# Editing a nanobody against a YgiT-type zinc finger protein

The target is a bacterial YgiT-type zinc finger domain-containing protein: MKCFTCGGTMEPAQTTFFSQLKNCILIVKNVPCSKCCQCGEEYFDGNTVDRLEDLMQTAENLASELLIIEYNNNAAA

The starting binder is a 125-residue nanobody: QVQLVETGGGLVQPGGSLRLSCTASGFIFSESMMNWVRQAPGKGLEWLSGIRGRRGYTYYADSVKGRFTISRDNAKNTLYLQMNSLQPDDTAVYFCAKVILIRDGYHYRYAPDIWGQGTQVTVSS

Folding the sequences together gives this model.
């Protein structure tokens, strides 16, 4: 797959996803993506987006102002 | 080997209905975000509708809301567009597309990464 912006090669990677929610800052570590080796653009597939949205909804229901978790739910901040 | 194939296009009279199908292969369809897009003769691409994978939420452009219905059958790896109350200005090539989320620095956008070949829909007397 080639990067839509710069034409660089896309490779499998893991990245940190950040989201500022209504009552919480959520940081999700080790999120699977494809990353452009040249410009750094990151692509997320539908399964990953759905899981991130589930994590965001869960984080919104907790009484934490900052939550740092693993994408695979193996650790919590 | 990744492929999207649209079928179900054809000639229909004004006020008629058609159901388009888009069969997916080479990726996990049930987890994919999918769009329908059309291109009328001499015009640019027009986004029509989208559907989320697991959540199943649907979205429509104002131009087709109430007339078109997007749906999916994950067991058959098939995306559908039910088109009712068709008018001559709905004449176009209709495409399905697989959609991804793109992050560039701190900005996010959705974009198609895989397109079908399209199916012709003609609405004429």

Residues are numbered sequentially along each chain, not by an antibody scheme. All structures and binding effects here are computed, and none has been checked by experiment.

The nanobody's CDR3 lies along a target strand, where binder L101 and R103 pair backbones with target F44 and E42. Binder I100 and I102 rest against target F4 and Y43, while binder K98, R103 and R109 form salt bridges with target D45, E42 and E41, respectively. CDR1 meets the start of a target helix at G46 and N47. Farther along that helix, target E53 and D54 face R52, R54 and R55 of CDR2.

Each variant is built on and compared with the reference, the best design so far.

## 1. K98R+I102M

K98R+I102M likely disfavors complex formation. Arginine keeps the charge at 98 but loses the salt bridge to target D45. Methionine at 102 still covers target F4 and Y43 but leaves E41. Either loss could outweigh a new hydrogen bond from binder Y108 to the target F18 backbone.

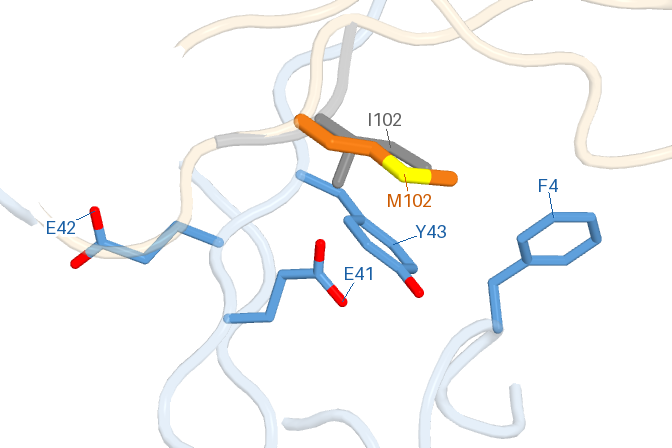
I102M near target F4, E41 and Y43, with the old side chain gray, the new one orange and target residues blue. Throughout, dashed lines are the polar contacts of just the one model drawn; the description keeps to bonds found in a majority of the models.

## 2. R54P+I100T

Under R54P+I100T, the interface is predicted to become weaker. Proline gives up arginine's hydrogen bonds with target D50 and salt bridge with D54, resting on N47 instead. The smaller, more polar threonine keeps target Y43 but loses F4. Binder K98 also loses its salt bridge, so the cost may extend beyond the edited sites.

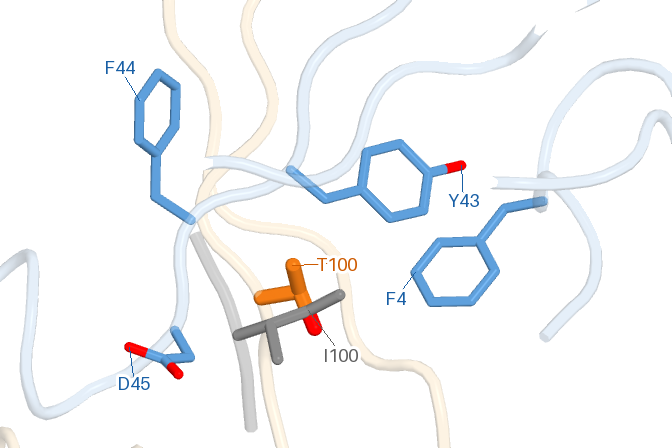
I100T beside target F4, Y43, F44 and D45.

## 3. K98G+D113E

K98G+D113E makes predicted binding much weaker. Glycine removes the side chain that paired with target D45, and glutamate lengthens the acid lying against target M1. The variant has no reliable modeled position on the target, so the lost charge pair is only a plausible cause.

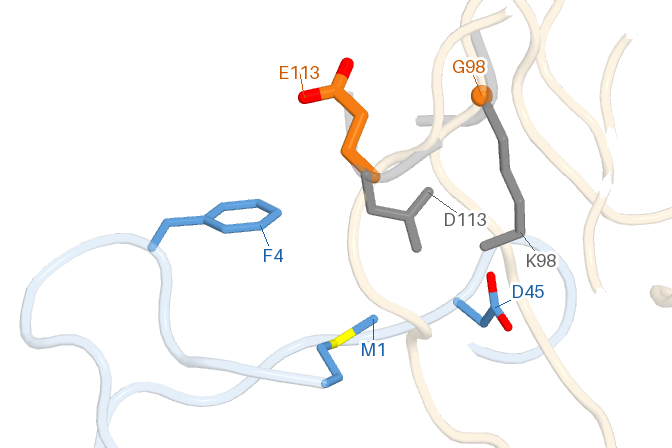
D113E and K98G laid onto the earlier design's pose, with target M1, F4 and D45.

## 4. R55V+L101T

The R55V+L101T variant is expected to bind far more weakly than the reference. Valine cannot replace arginine's salt bridges with target E53 and D54, and threonine offers less hydrophobic surface where leucine met target F44 and V49. Both could matter, but no convincing complex emerges to inspect.

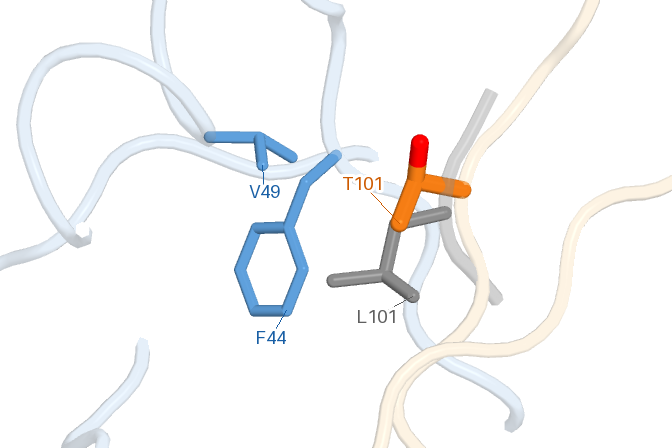
L101T beside target F44 and V49.

## 5. M33S+Y110L

If M33S+Y110L is tested, it should come out far behind the reference. Binder M33 sits against target G46 and V49, which serine may be too short to reach. Binder Y110 only grazes target V49 and E53, though it might support CDR3's shape. The variant's own placement is too uncertain to interpret.

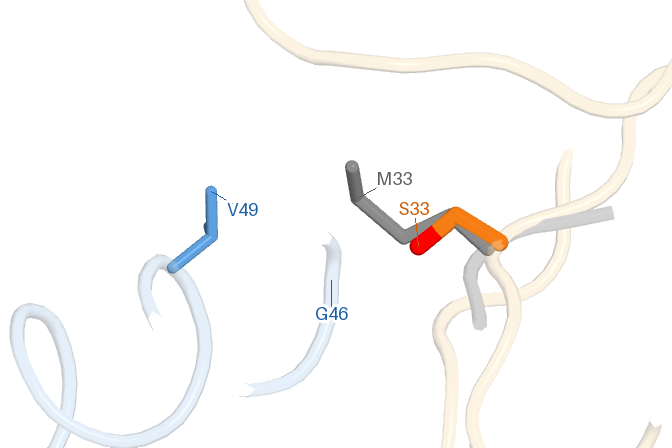
M33S beside target G46 and V49.

## 6. M33D+D113W

M33D+D113W likely disfavors complex formation, and strongly. Aspartate puts a charge where methionine covered target G46 and V49, while tryptophan adds considerable bulk beside target M1. Burying an acid or crowding that edge could be responsible, but there is no dependable bound structure to check.

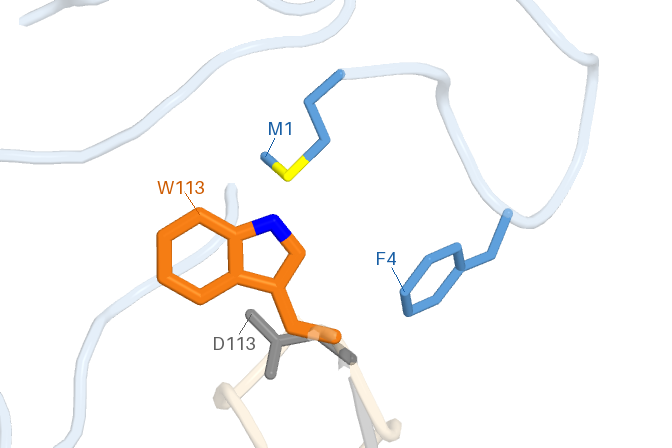
D113W beside target M1 and F4.

## 7. R55Y+I102F

Under R55Y+I102F, the interface is expected to become much weaker. Tyrosine removes a positive charge facing target E53 and D54. Phenylalanine may be too large for the space isoleucine fills among target F4, E41 and Y43. Where either ring would settle is unresolved.

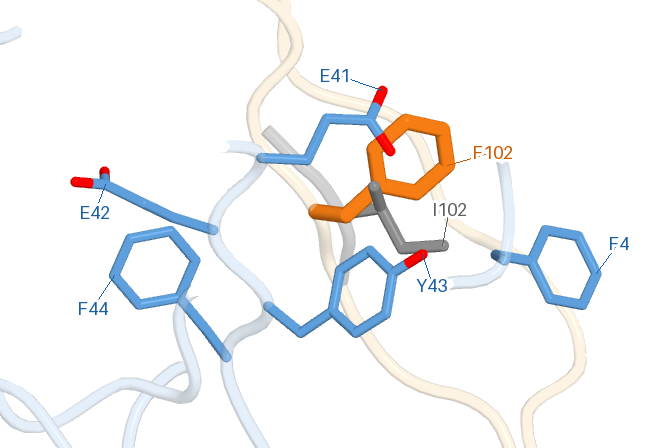
I102F among target F4, E41, Y43 and their neighbors.

## 8. R54K+R103K

R54K+R103K leaves predicted binding about the same, and the reference stays. Binder K54 keeps a backbone hydrogen bond to target D50 but loses the D54 salt bridge. Binder K103 holds target T15 and E42, loses the T16 hydrogen bond and gains contact with F44. Binder Y108 adds a hydrogen bond to the target F18 backbone. With the charges preserved, gains and losses may cancel.

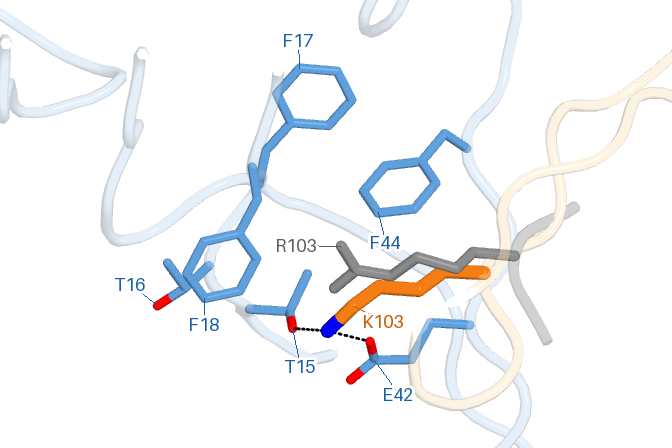
R103K with target T15 through F18, E42 and F44.

## 9. I100V+L101T

The I100V+L101T variant is predicted to show much weaker binding than the reference. Both edits trim central side chains, one facing target F4 and Y43, the other F44 and V49, and no clear binding arrangement remains. L101T also appears in variant 4, which casts suspicion on it without isolating it.

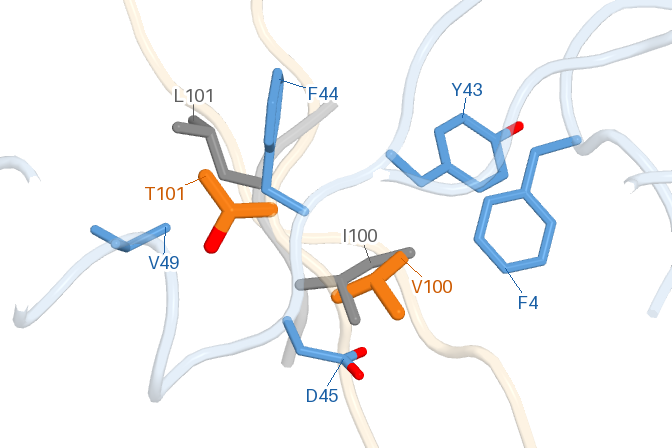
L101T and I100V with target F4, Y43, F44 and V49.

## 10. E31F+G53A

If E31F+G53A is tested, it should come out ahead of the reference. Binder F31 keeps the contacts with target N47 and adds a backbone hydrogen bond with G46. Where glycine only brushed target D50, binder A53 hydrogen bonds to it through its backbone and nestles against target G46. A closer fit at the helix may help, as may removing an acid near an acidic surface. Both edits carry forward.

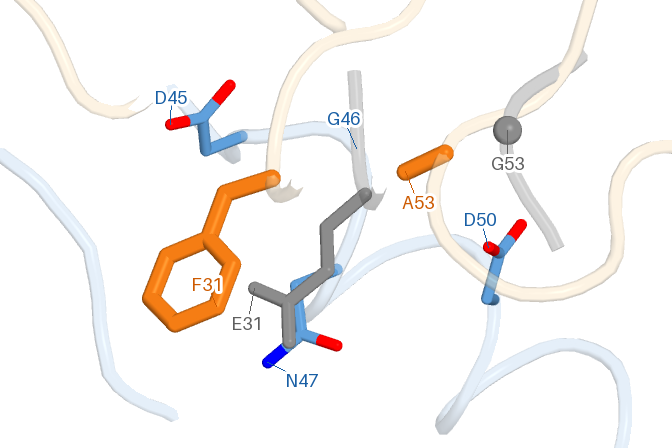
E31F and G53A with target D45, G46, N47 and D50.

## 11. R55H+D113F

R55H+D113F likely favors complex formation. Histidine stays against target D50 and trades the salt bridges with E53 and D54 for a hydrogen bond to D54. At 113, aspartate touched target M1 and F4, whereas phenylalanine meets M1 and Y43. A ring plausibly suits this nonpolar patch better than an acid, though either edit could supply the gain. Both join the reference.

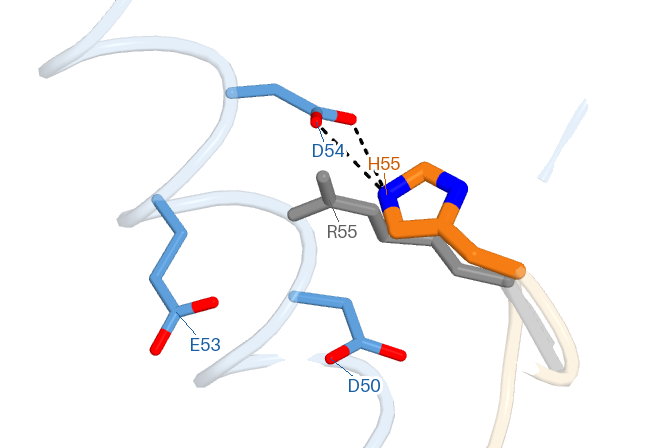
R55H beside target D50, E53 and D54.

## 12. F31E+F113D

Under F31E+F113D, the modeled interface becomes weaker. Both positions revert to their starting residues, so at least one phenylalanine appears useful. Binder D113 trades target Y43 for F4 and returns a charge to the nonpolar patch. Binder E31 keeps the same contacts with target G46 and N47, leaving any effect there unexplained.

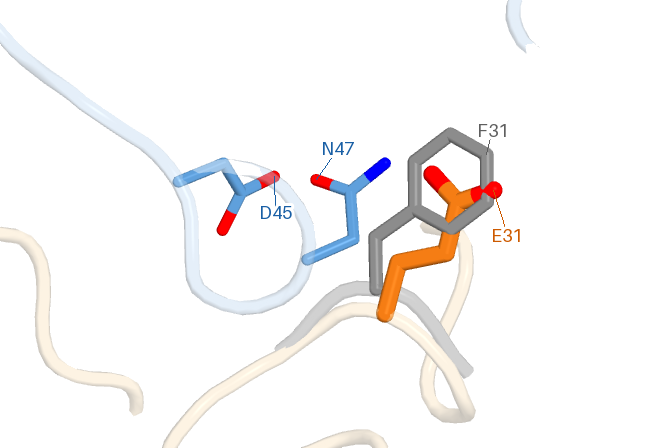
F31E beside target D45 and N47.

## 13. S32G+R54F

S32G+R54F makes computed binding much weaker. Binder R54 lies across target N47 and D50 and forms a salt bridge with target D54, which phenylalanine cannot do. Binder S32 hardly reaches target D45, but glycine might loosen CDR1. The variant finds no trustworthy placement, so both explanations are tentative.

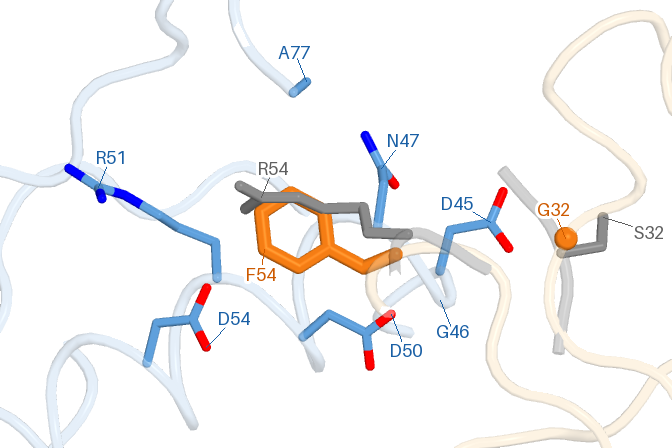
R54F and S32G laid onto the earlier design's pose, near target D45, N47, D50, R51 and D54.

## 14. I100L+R109Y

The I100L+R109Y variant is expected to show far weaker binding than the reference. Leucine keeps target Y43 and also touches D45. Tyrosine turns the salt bridge with target E41 into a hydrogen bond, and binder R103 slips off target F44. These modest shifts do not readily explain so large a drop.

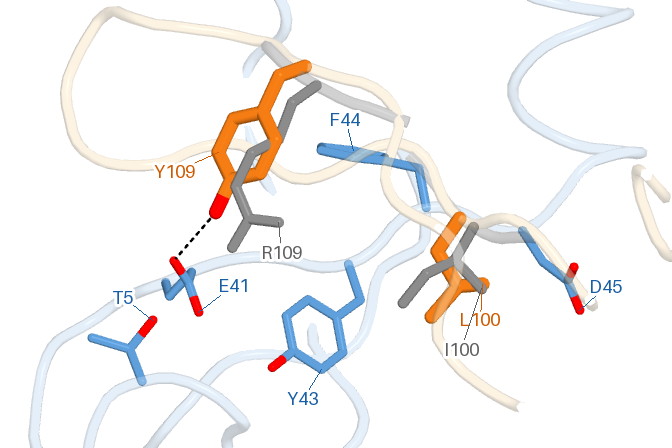
I100L and R109Y with target E41, Y43, F44 and D45.

## 15. F31V+R103T

If F31V+R103T is tested, it should come out far behind the reference. Threonine lacks the charge, and probably the reach, that let binder R103 pair with target E42 while hydrogen bonding to T15 and T16. Valine also removes the ring beside target N47. No credible complex is available to show which matters more.

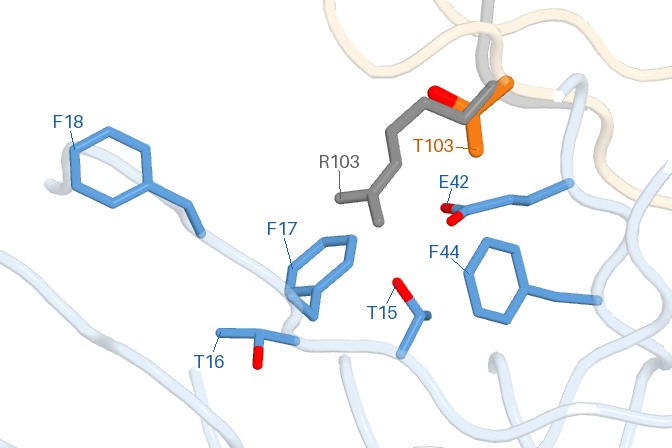
R103T with target T15 through F18, E42 and F44.

## 16. I28T+D104S

I28T+D104S likely favors complex formation. Binder D104 held a negative charge close to target E41, and serine replaces that repulsion with a hydrogen bond, although binder R109 loses its salt bridge there. Position 28 makes no lasting target contact before or after, so D104S is the likelier, but unproven, source of the gain. Both edits carry forward.

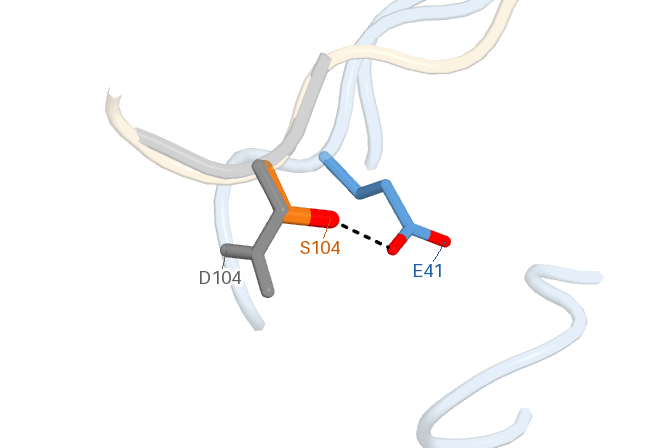
D104S beside target E41.

## 17. I102L+F113Y

Under I102L+F113Y, the interface is predicted to become weaker. Leucine touches the same target residues as isoleucine: F4, E41 and Y43. Tyrosine keeps target M1 and F4 but loses Y43. Binder S104 also loses its hydrogen bond to target E41, and binder R52 its packing against target D50, suggesting that small shape changes spread across the interface.

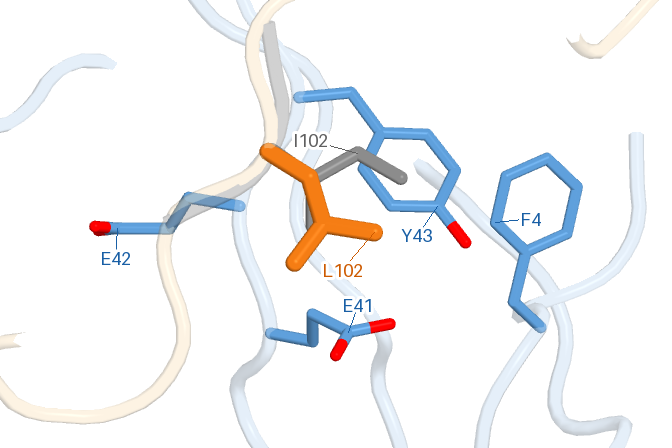
I102L beside target F4, E41, E42 and Y43.

## 18. A53N+P112A

A53N+P112A makes predicted binding weaker. Asparagine stays against target G46 but hydrogen bonds to D50 through its side chain instead of its backbone. Position 112 only skims target F4 either way, yet neighboring binder F113 loses target Y43. Proline may help hold that ring in place, or asparagine may fit the helix less well.

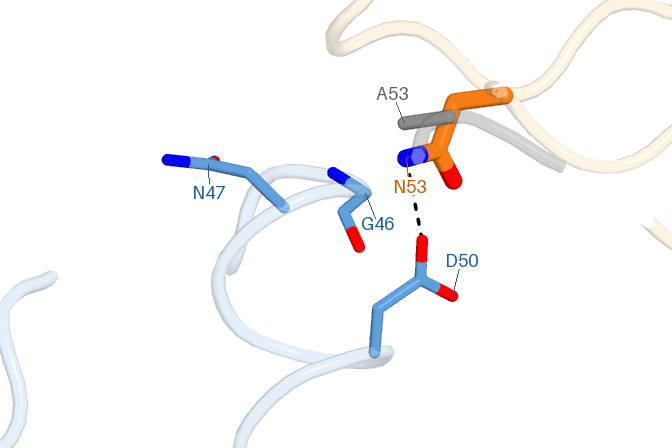
A53N beside target G46, N47 and D50.

## The final design and what the target wants

The best design is variant 16, which carries I28T+E31F+G53A+R55H+D104S+D113F. Its interface is modeled with confidence, and it is predicted to bind far better than the start.

Its sequence is: QVQLVETGGGLVQPGGSLRLSCTASGFTFSFSMMNWVRQAPGKGLEWLSGIRARHGYTYYADSVKGRFTISRDNAKNTLYLQMNSLQPDDTAVYFCAKVILIRSGYHYRYAPFIWGQGTQVTVSS

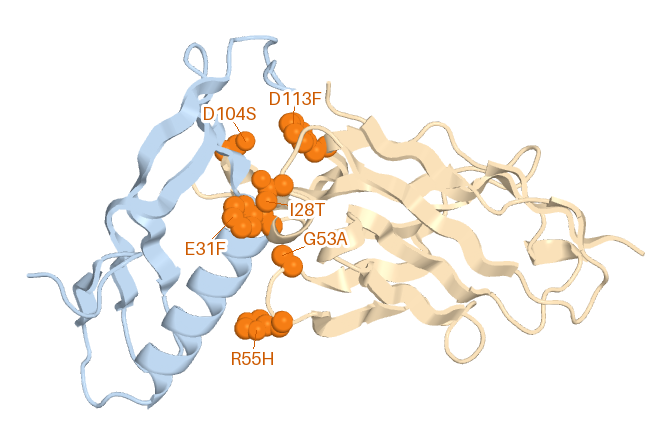
The final complex, with the target pale blue, the binder pale orange and side chains that differ from the start as orange spheres.

The predictions favor a CDR3 that pairs with the backbone of target E42 and F44 and sets binder I100, L101 and I102 against target F4, Y43 and V49. Binder F113 extends this hydrophobic cover over target M1, F4 and Y43. At the target helix, the favored combination is binder F31, M33 and a small A53.

Around that core, the predictions favor positive or hydrogen-bonding partners for the target's acids: K98 for target D45, R103 for target E42, a neutral S104 for target E41, and R52, R54 and H55 for target D50, E53 and D54. Lysine appears tolerated at binder 54 and 103, and not every salt bridge is needed, since the best design lacks those from binder 55 and 109.

The edits came in pairs, so lessons about single positions remain inferences. Still, the predictions argue against reshaping binder 100 through 102, even conservatively, placing short polar residues at 33, stripping the positive charge from 54, 98 or 103, or leaving acids facing target E41 and the nonpolar patch around target M1.